Student: The target is a DnaJ domain-containing protein from unclassified Lachnospiraceae.

Target sequence: MDQPVYSAEKEQEVVNQWLFQDTVEFEREKEELKRERLELEKMRRQLQWDMEDFERKVAFEEQKLERERQLFEMKWKLLEKEAANLANERDEFNYKVREFESSILHDSAITDKDCSLLFRGVTNELALKKRYKDLMKIYHPDNLAGDTKIVQEISKQYEEMQTQFRARY

Starting minibinder: SEKREVQRIIRRLFLIVAEKGAQSTDPEEQEVYERIQELLAEAFELVSAEDASQRDKSEVMDKNRELYRAVKSGDEEEMRRLVREYS

Here is the predicted structure of the unmutated complex.
């Protein structure tokens, strides 16, 4: 008989409430997904920028390393050339020394014991002082090759000759 | 060492020059030998310095060799030329 208006209207109101609530939830989820998508796009753009920035930094460092490698190779080549030059100079010097010593050994007949020979050709006191100064440069024991005994004999010879020259005048 | 070798050579050369000078009877030739002795003493001082370079030692050896050859040959004009050049 009478279908309650309440029953039909109440059922329609419940259905409408579900549809409205589902619509509100759907729109809320849709807005959340939209915000998440925008956040992900920002992150993706930032990551792309960071990757491009990193690639530029890597390229710069690689170019810097290549320049440093080229400088090192240039310096190494100069060092090798200088080392070769020094080796050649040493070999040339050693050859000159050996050749010269060979020549002098055959020419020298003088014994180390004749200090009077070192003063031969000296004719006056001024020349005597000059010769003595030169001999002290060569034979003084403070030099690496000096000999204390020969210095004493040179000094003795100097004093004897100095006395002789002064006695003449 | 290289320094000691050069020093030993200069000492021997000084003695050779001293003997040649003593054998000479010409005063002008004697003066040349004395000038060479002075050059050898200067060379000894140069080589003996703590800061003497390898180049310094090599130059001294070149000069001493030329002086030795001139003294050995008795070539007075060559000796005078070298004394002028090396002074």
């Amino acid at each position: 008989m009478d279908q309650p208006v309440y029953s039909a209207e109440k059922e329609q109101e419940v259905v409408n409430q579900w549809l409205f609530q589902d619509t509100v939830e759907f729109e809320r989820e849709k807005e959340e997904l939209k915000r998440e998508r925008l956040e992900l796009e920002k992150m993706r753009r930032q990551l792309q920028w960071d990757m491009e920035d990193f690639e530029r930094k890597v390229a710069f460092e690689e170019q810097k390393l290549e320049r440093e490698r080229q400088l090192f190779e240039m310096k190494w080549k100069l060092l090798e050339k200088e080392a070769a030059n020094l080796a050649n100079e040493r070999d040339e010097f050693n050859y000159k020394v050996r050749e010269f010593e060979s020549s002098i050994l055959h020419d020298s007949a003088i014994t180390d014991k004749d200090c009077s020979l070192l003063f031969r050709g000296v004719t006056n006191e001024l020349a005597l002082k000059k010769r003595y100064k030169d001999l002290m440069k060569i034979y003084h024991p403070d030099n690496l090759a000096g000999d204390t005994k020969i210095v004493q004999e040179i000094s003795k010879q100097y004093e004897e000759m100095q006395t002789q020259f002064r006695a003449r005048y | 060492s290289e320094k000691r070798e050069v020093q030993r050579i200069i000492r021997r050369l000084f003695l050779i020059v001293a003997e040649k000078g003593a054998q000479s009877t010409d005063p002008e030739e004697q003066e040349v030998y004395e000038r060479i002795q002075e050059l050898l003493a200067e060379a000894f001082e140069l080589v003996s310095a703590e800061d003497a370079s390898q180049r310094d030692k090599s130059e001294v050896m070149d000069k001493n060799r030329e002086l030795y050859r001139a003294v050995k040959s008795g070539d007075e004009e060559e000796m005078r030329r070298l004394v002028r050049e090396y002074s």

All structures and binding changes here are computed predictions, not laboratory measurements.

The first variant has K3M, R12K, L15V and E19R. Binder K3 has no steady contact, while R12, L15 and E19 rest against target I104, L118 and I110, respectively. What happens to predicted binding?

Tutor: It is impaired, so the starting design stays the reference. The variant cannot be placed reliably, leaving the cause open.

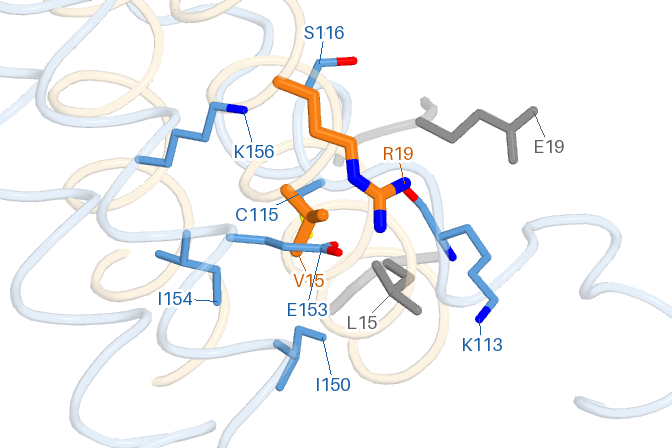
E19R and L15V, with old side chains gray, new ones orange, and target residues including K113 and E153 blue. These views use one predicted model apiece and draw its polar contacts as dashes; the text counts only contacts that most of the models share.

Student: Binder I9 touches target V97, F100 and E101, and binder F44 meets target K137, I138 and N143. Is I9D with F44W likely to gain or lose affinity?

Tutor: Likely to lose a great deal. No dependable pose emerges. Aspartate beside hydrophobic V97 and F100 is plausibly costly, though the bulkier tryptophan may contribute.

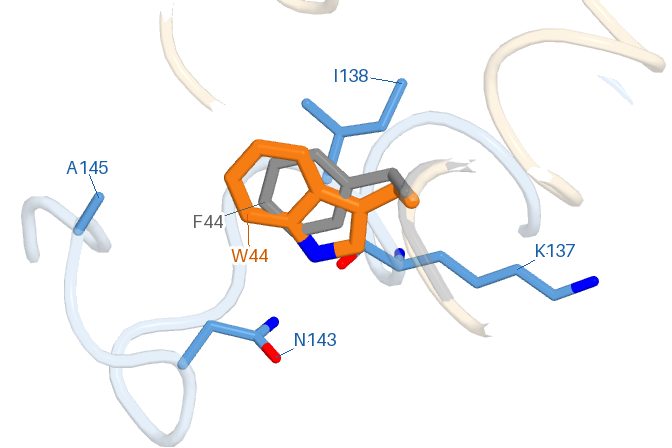
F44W with target K137, I138 and N143.

Student: Binder L13 grazes target F100 and I104, and binder Q37 hydrogen-bonds to target R131. Is predicted binding lost with L13T and Q37N, plus L15E and F44L at the contacts with target L118 and I138?

Tutor: Yes, it declines, and the placement is uncertain. Reduced hydrophobic surface may be responsible, but no substitution is isolated.

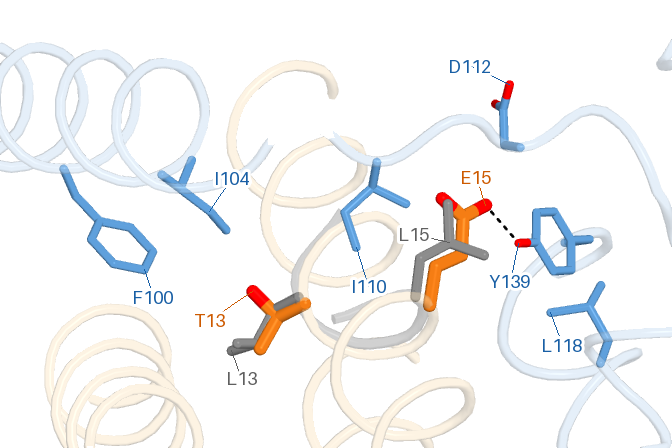
L15E and L13T with target F100, I104, D112 and L118.

Student: Binder Y68 lies against target F100 and I104 and hydrogen-bonds to D107 and the S103 backbone. Suppose Y68N were present, with Q37M beside target R131. Would we expect a poorer binder?

Tutor: No, a better one is predicted, and it becomes the reference. M37 packs against target R131, while N68 has no steady partner. Binder R12 and E19 gain salt bridges to target E101 and R120. These gains may outweigh the lost tyrosine contacts.

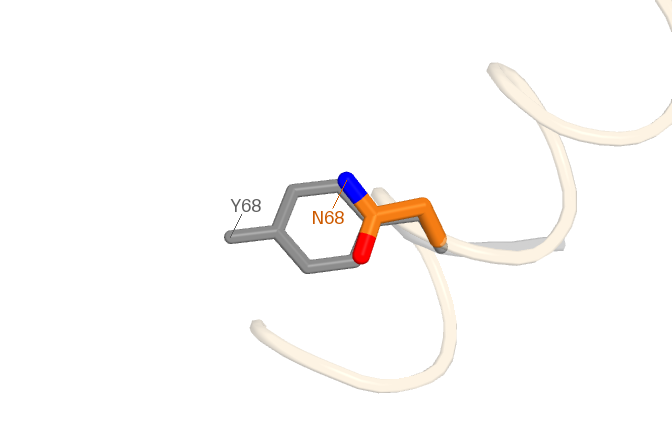
Y68N, with no target residue near enough to draw.

Student: Binder R8 now brushes target E101, the salt-bridge partner of R12. Relative to the reference, is R8E with R12M modelled as tighter or looser?

Tutor: Far looser, with no trustworthy predicted pose. Removing two positive charges and adding a negative one near target E101 probably turns attraction into repulsion.

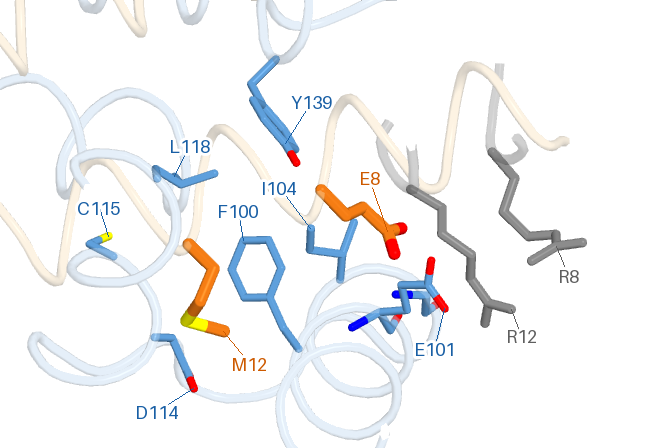
R12M and R8E with target F100, E101 and I104.

Student: Binder R11 contacts target I138 and Y139, hydrogen-bonding to the I138 backbone, and binder E45 touches target K137. What's the predicted outcome of R11M with E45N?

Tutor: A reduction. M11 keeps both neighbours, adds target L144 and makes a backbone hydrogen bond to Y139, but N45 hardly reaches K137. Binder R12 also loses its salt bridge. The new packing may not repay those losses.

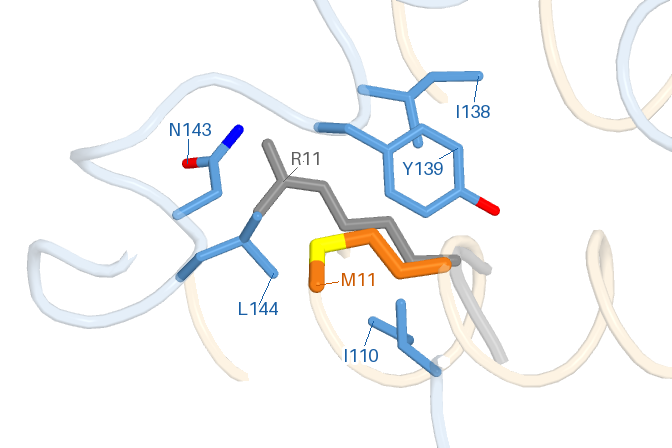
R11M with target I138, Y139 and L144.

Student: Binder R11 and F44 both lean on target I138. Briefly, R11E with F44N, and predicted binding?

Tutor: Greatly impaired. No reliable complex is found, but reversing a charge and removing a ring could together disrupt the packing around I138.

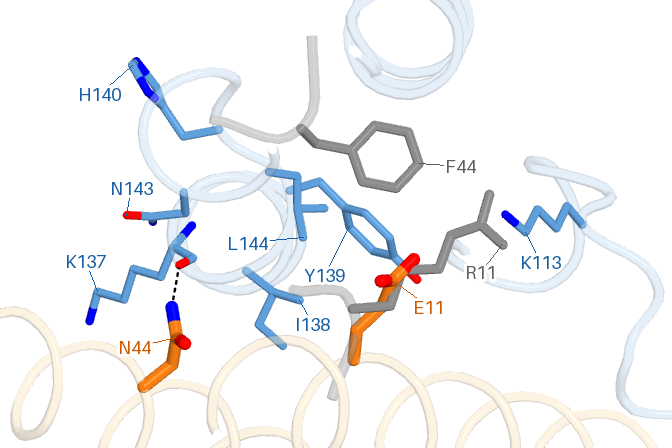
R11E and F44N with target K137, I138 and Y139.

Student: Binder L15 contacts target V97, L117 and L118. Binder E34 forms a salt bridge with target R131, close to the like-charged D134. Is L15F with E34K likely to gain or lose affinity?

Tutor: Likely to lose heavily, with the pose unresolved. Phenylalanine may crowd the leucine's site, and lysine may repel R131.

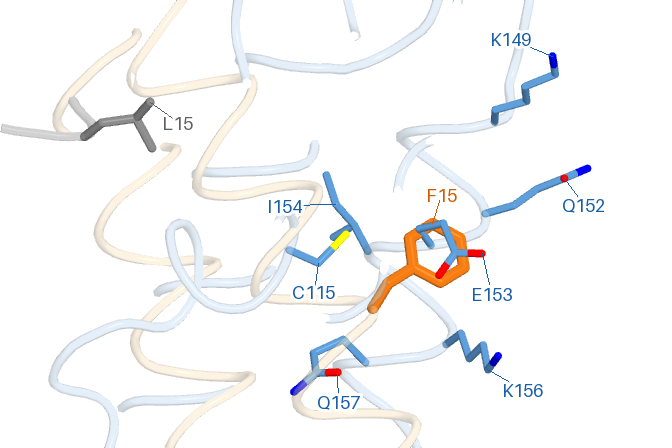
L15F with target C115, E153 and I154.

Student: Binder E5 has no steady partner, and A18 only skims target R120 and R131. Is predicted binding lost with E5S and A18Q?

Tutor: No, it's gained, and both carry forward. In a shifted pose, Q18 hydrogen-bonds to the backbones of target L117 and F119 and to R131, and packs against both arginines. S5 makes no steady contact, so glutamine's longer reach is the likelier explanation, though it is not tested alone.

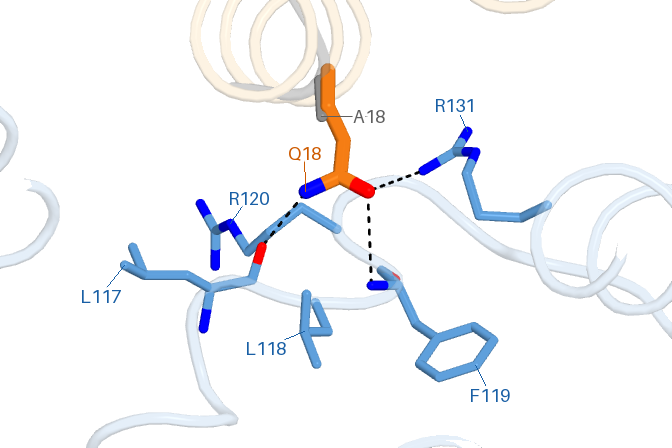
A18Q with target L117, F119, R120 and R131.

Student: Suppose Q18A replaced that hydrogen-bonding glutamine, and E34Y the partner of target R131. Would we expect a poorer binder?

Tutor: Yes, a much poorer one is predicted, in a different pose. A18 scarcely reaches target L117, and Y34 lies against target R120 and G121. Both positions let go of R131, which plausibly explains the drop.

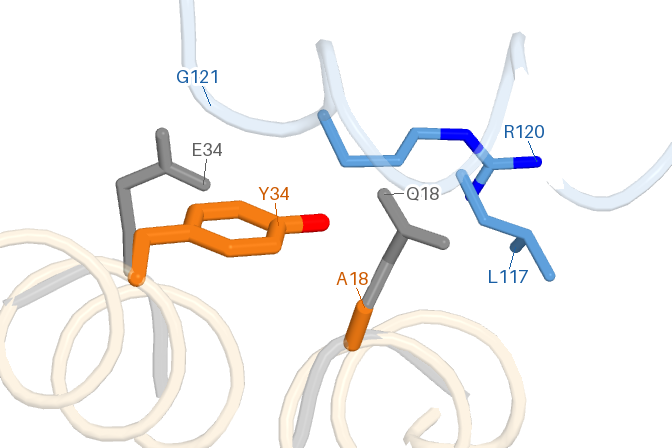
Q18A and E34Y with target L117, R120 and G121.

Student: Binder R12 and E45 form salt bridges with target E101 and K137, binder F44 touches target I138, and binder N68 lacks a partner. Is a variant with R12T, F44Q, E45Q and N68Y modelled as tighter or looser than the reference?

Tutor: Tighter in the prediction, making it the new reference. The pose shifts, and T12 meets target I104 and I110. Q44 touches target I138 and P141 and hydrogen-bonds to the I138 backbone, while Q45 stays against target K137. The restored Y68 regains target F100, I104 and D107, and binder R8 takes over the bridge to E101. These contacts seem to compensate for the removed charges, but the credit cannot be divided.

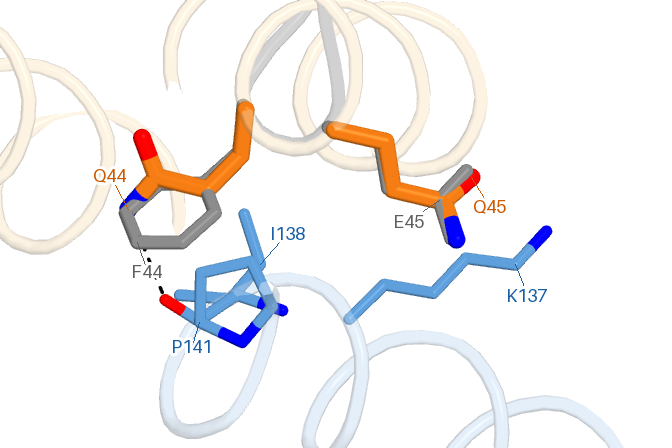
F44Q and E45Q with target K137, I138 and P141.

Student: Binder E2 grazes target F93 and N94, and Q18 retains its hydrogen bonds to target L117, F119 and R131. What's the predicted outcome of E2V with Q18L?

Tutor: No meaningful shift, so the reference stands. V2 contacts target F93, N94 and V97, and L18 contacts target L118 and R131. Added packing may offset the lost hydrogen bonds, so glutamine does not appear indispensable.

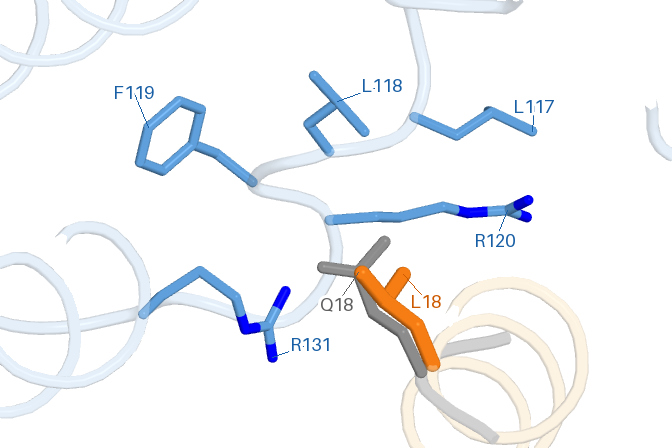
Q18L with target L117, L118, F119 and R131.

Student: Binder I9 sits against target V97, F100 and E101, and L15 against target I110, D112 and L117. Binder E34 and E38 pair with target R131 and K130. What do I9Y, L15N, E34Q and E38D do to predicted binding?

Tutor: They impair it severely. Y9 keeps target V97 and F100, and D38 keeps its salt bridge. N15 retains target I110 and hydrogen-bonds to Y139 but loses its other packing, while Q34 trades its bridge for a hydrogen bond to target D134. Those new bonds may be poor replacements for hydrophobic contact and charge pairing.

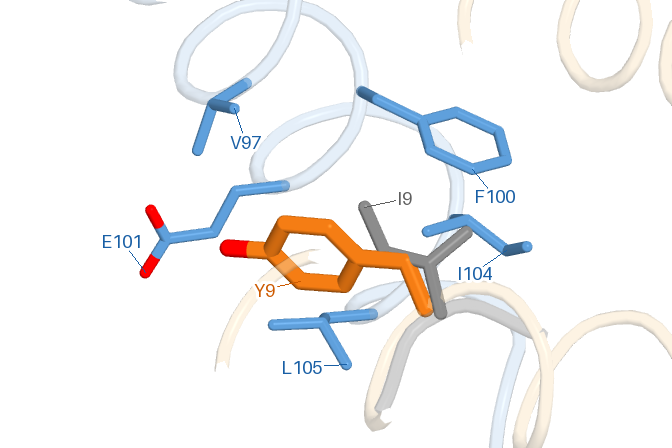
I9Y with target V97, F100 and E101.

Student: Binder Q54 rests on target F93, which binder E2 only brushes. Is E2Q with Q54E likely to gain or lose affinity?

Tutor: Likely neither, and the reference is kept. Q2 touches target F93 and hydrogen-bonds to N94, while binder E54, V6 and K57 lose contact with F93. The changes may cancel out.

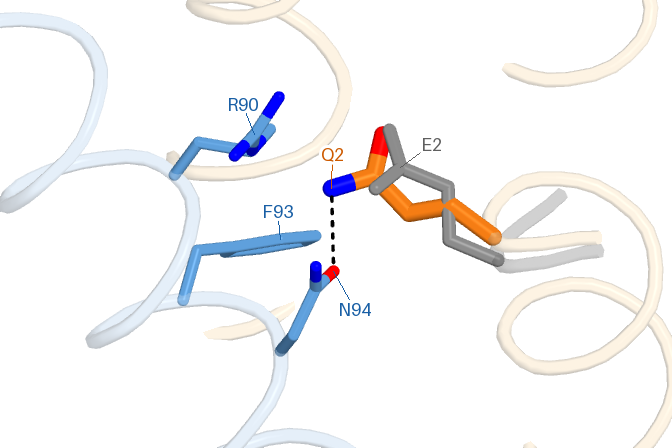
E2Q with target R90, F93 and N94.

Student: Binder V6 contacts target F93 and V97, and binder K63 has no steady partner. Is predicted binding lost with V6L and K63R?

Tutor: No, it's preserved, though neither is adopted. L6 only skims the same residues, R63 remains unengaged, and binder M61 picks up target K96. Close packing at position 6 seems dispensable here.

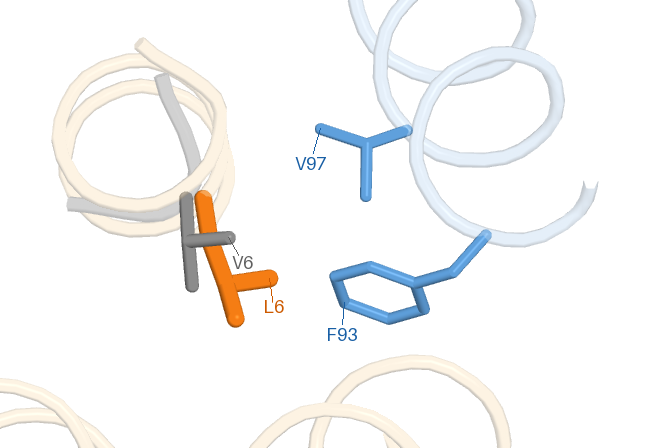
V6L with target F93 and V97.

Student: Binder R11 and K72 form salt bridges with target D112 and D107. Binder L13 grazes target F100, and I16 touches target S108. Suppose R11K, L13G, I16F and K72I were present. Would we expect a poorer binder?

Tutor: Yes, a far poorer one is predicted, without a credible pose. Glycine may destabilize the first helix, and isoleucine cannot form a salt bridge, but any of the four could contribute.

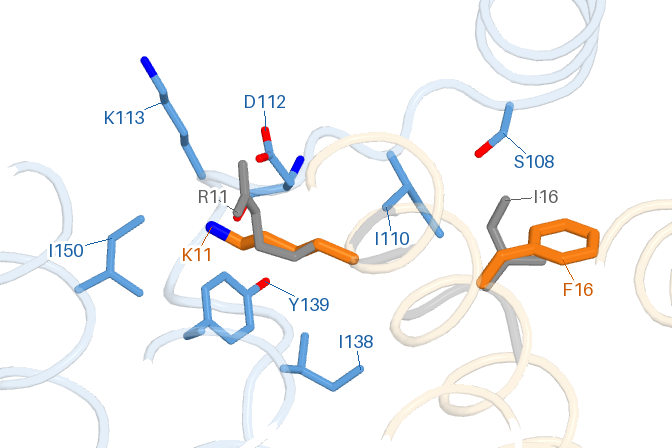
I16F and R11K with target S108, D112 and Y139.

Student: Binder F14 nestles among target R131, D134, L135 and I138, and binder E19 pairs with target R120. Is F14Q with E19A modelled as tighter or looser than the reference?

Tutor: Much looser in the prediction. The pose shifts, Q14 has no steady contact, A19 meets target D134, and binder R11 loses its bridge to D112. The ring and the acid may together hold the first helix in position.

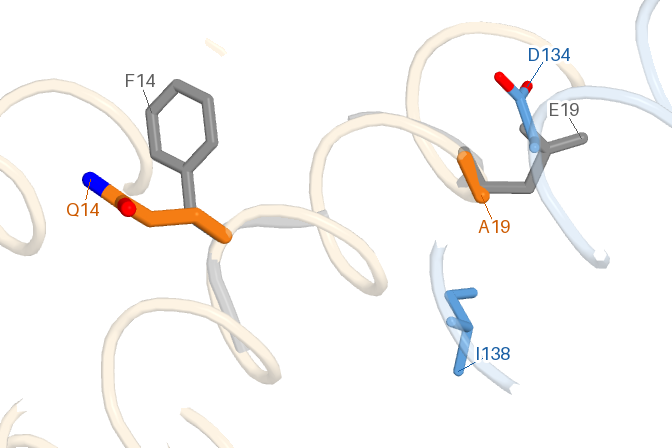
F14Q and E19A with target D134 and I138.

Student: Besides pairing with target D112, binder R11 lies along target I138 and Y139. Binder R65 touches target F100 and hydrogen-bonds to the K96 backbone. What's the predicted outcome of R11Y with R65V?

Tutor: A large reduction. Y11 still touches target D112 and Y139, and V65 still touches F100, but the salt bridge and hydrogen bond are gone. Packing alone apparently cannot replace what these arginines supply.

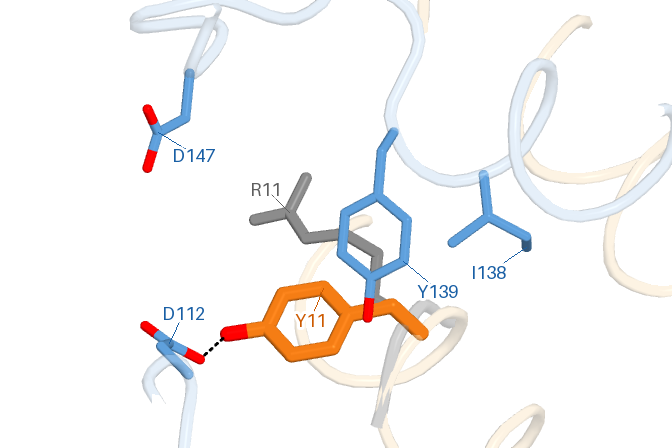
R11Y with target D112, I138 and Y139.

Student: Which design comes out best overall?

Tutor: The one carrying E5S, R12T, A18Q, Q37M, F44Q and E45Q, with Y68 restored. It is predicted to bind far better than the start, with a confidently modelled interface.

Final sequence: SEKRSVQRIIRTLFLIVQEKGAQSTDPEEQEVYERIMELLAEAQQLVSAEDASQRDKSEVMDKNRELYRAVKSGDEEEMRRLVREYS

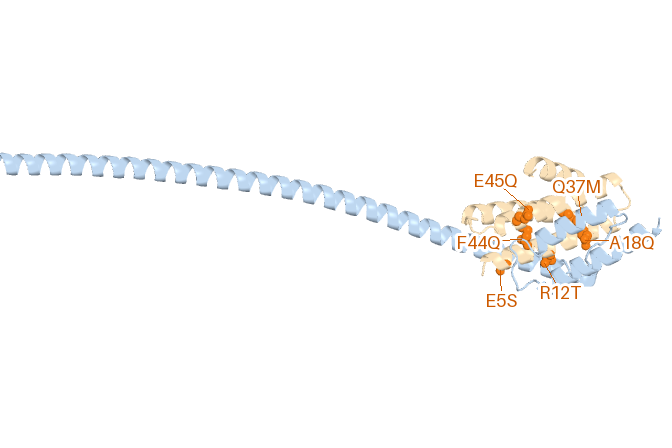
The final complex, with the target pale blue, the binder pale orange and side chains that differ from the start as orange spheres.

Student: What does this target want from a binder?

Tutor: The predictions favor hydrophobic packing bordered by matched charges, although every variant combines substitutions, so individual preferences are inferred. On the binder, they favor aliphatic I9 against target V97 and F100, leucine at 15 against target I110 and L117, and aromatic F14 against target L135 and I138. Binder M61 and Y68 also cover target F100, though one improved variant lacks the tyrosine.

Around that packing, they favor positive side chains at binder 8, 11 and 72, facing target E101, D112 and D107, and acids at 19, 34 and 38, facing target R120, R131 and K130. Glutamines at binder 18 and 44 reach the target backbone, with leucine apparently tolerated at 18. Positions 2, 6, 54 and 63 look permissive.

The predictions disfavor reversing those charges or putting polar residues at 9, 14 or 15. Above all, they favor keeping binder R11 and L15, since every variant replacing either fares worse.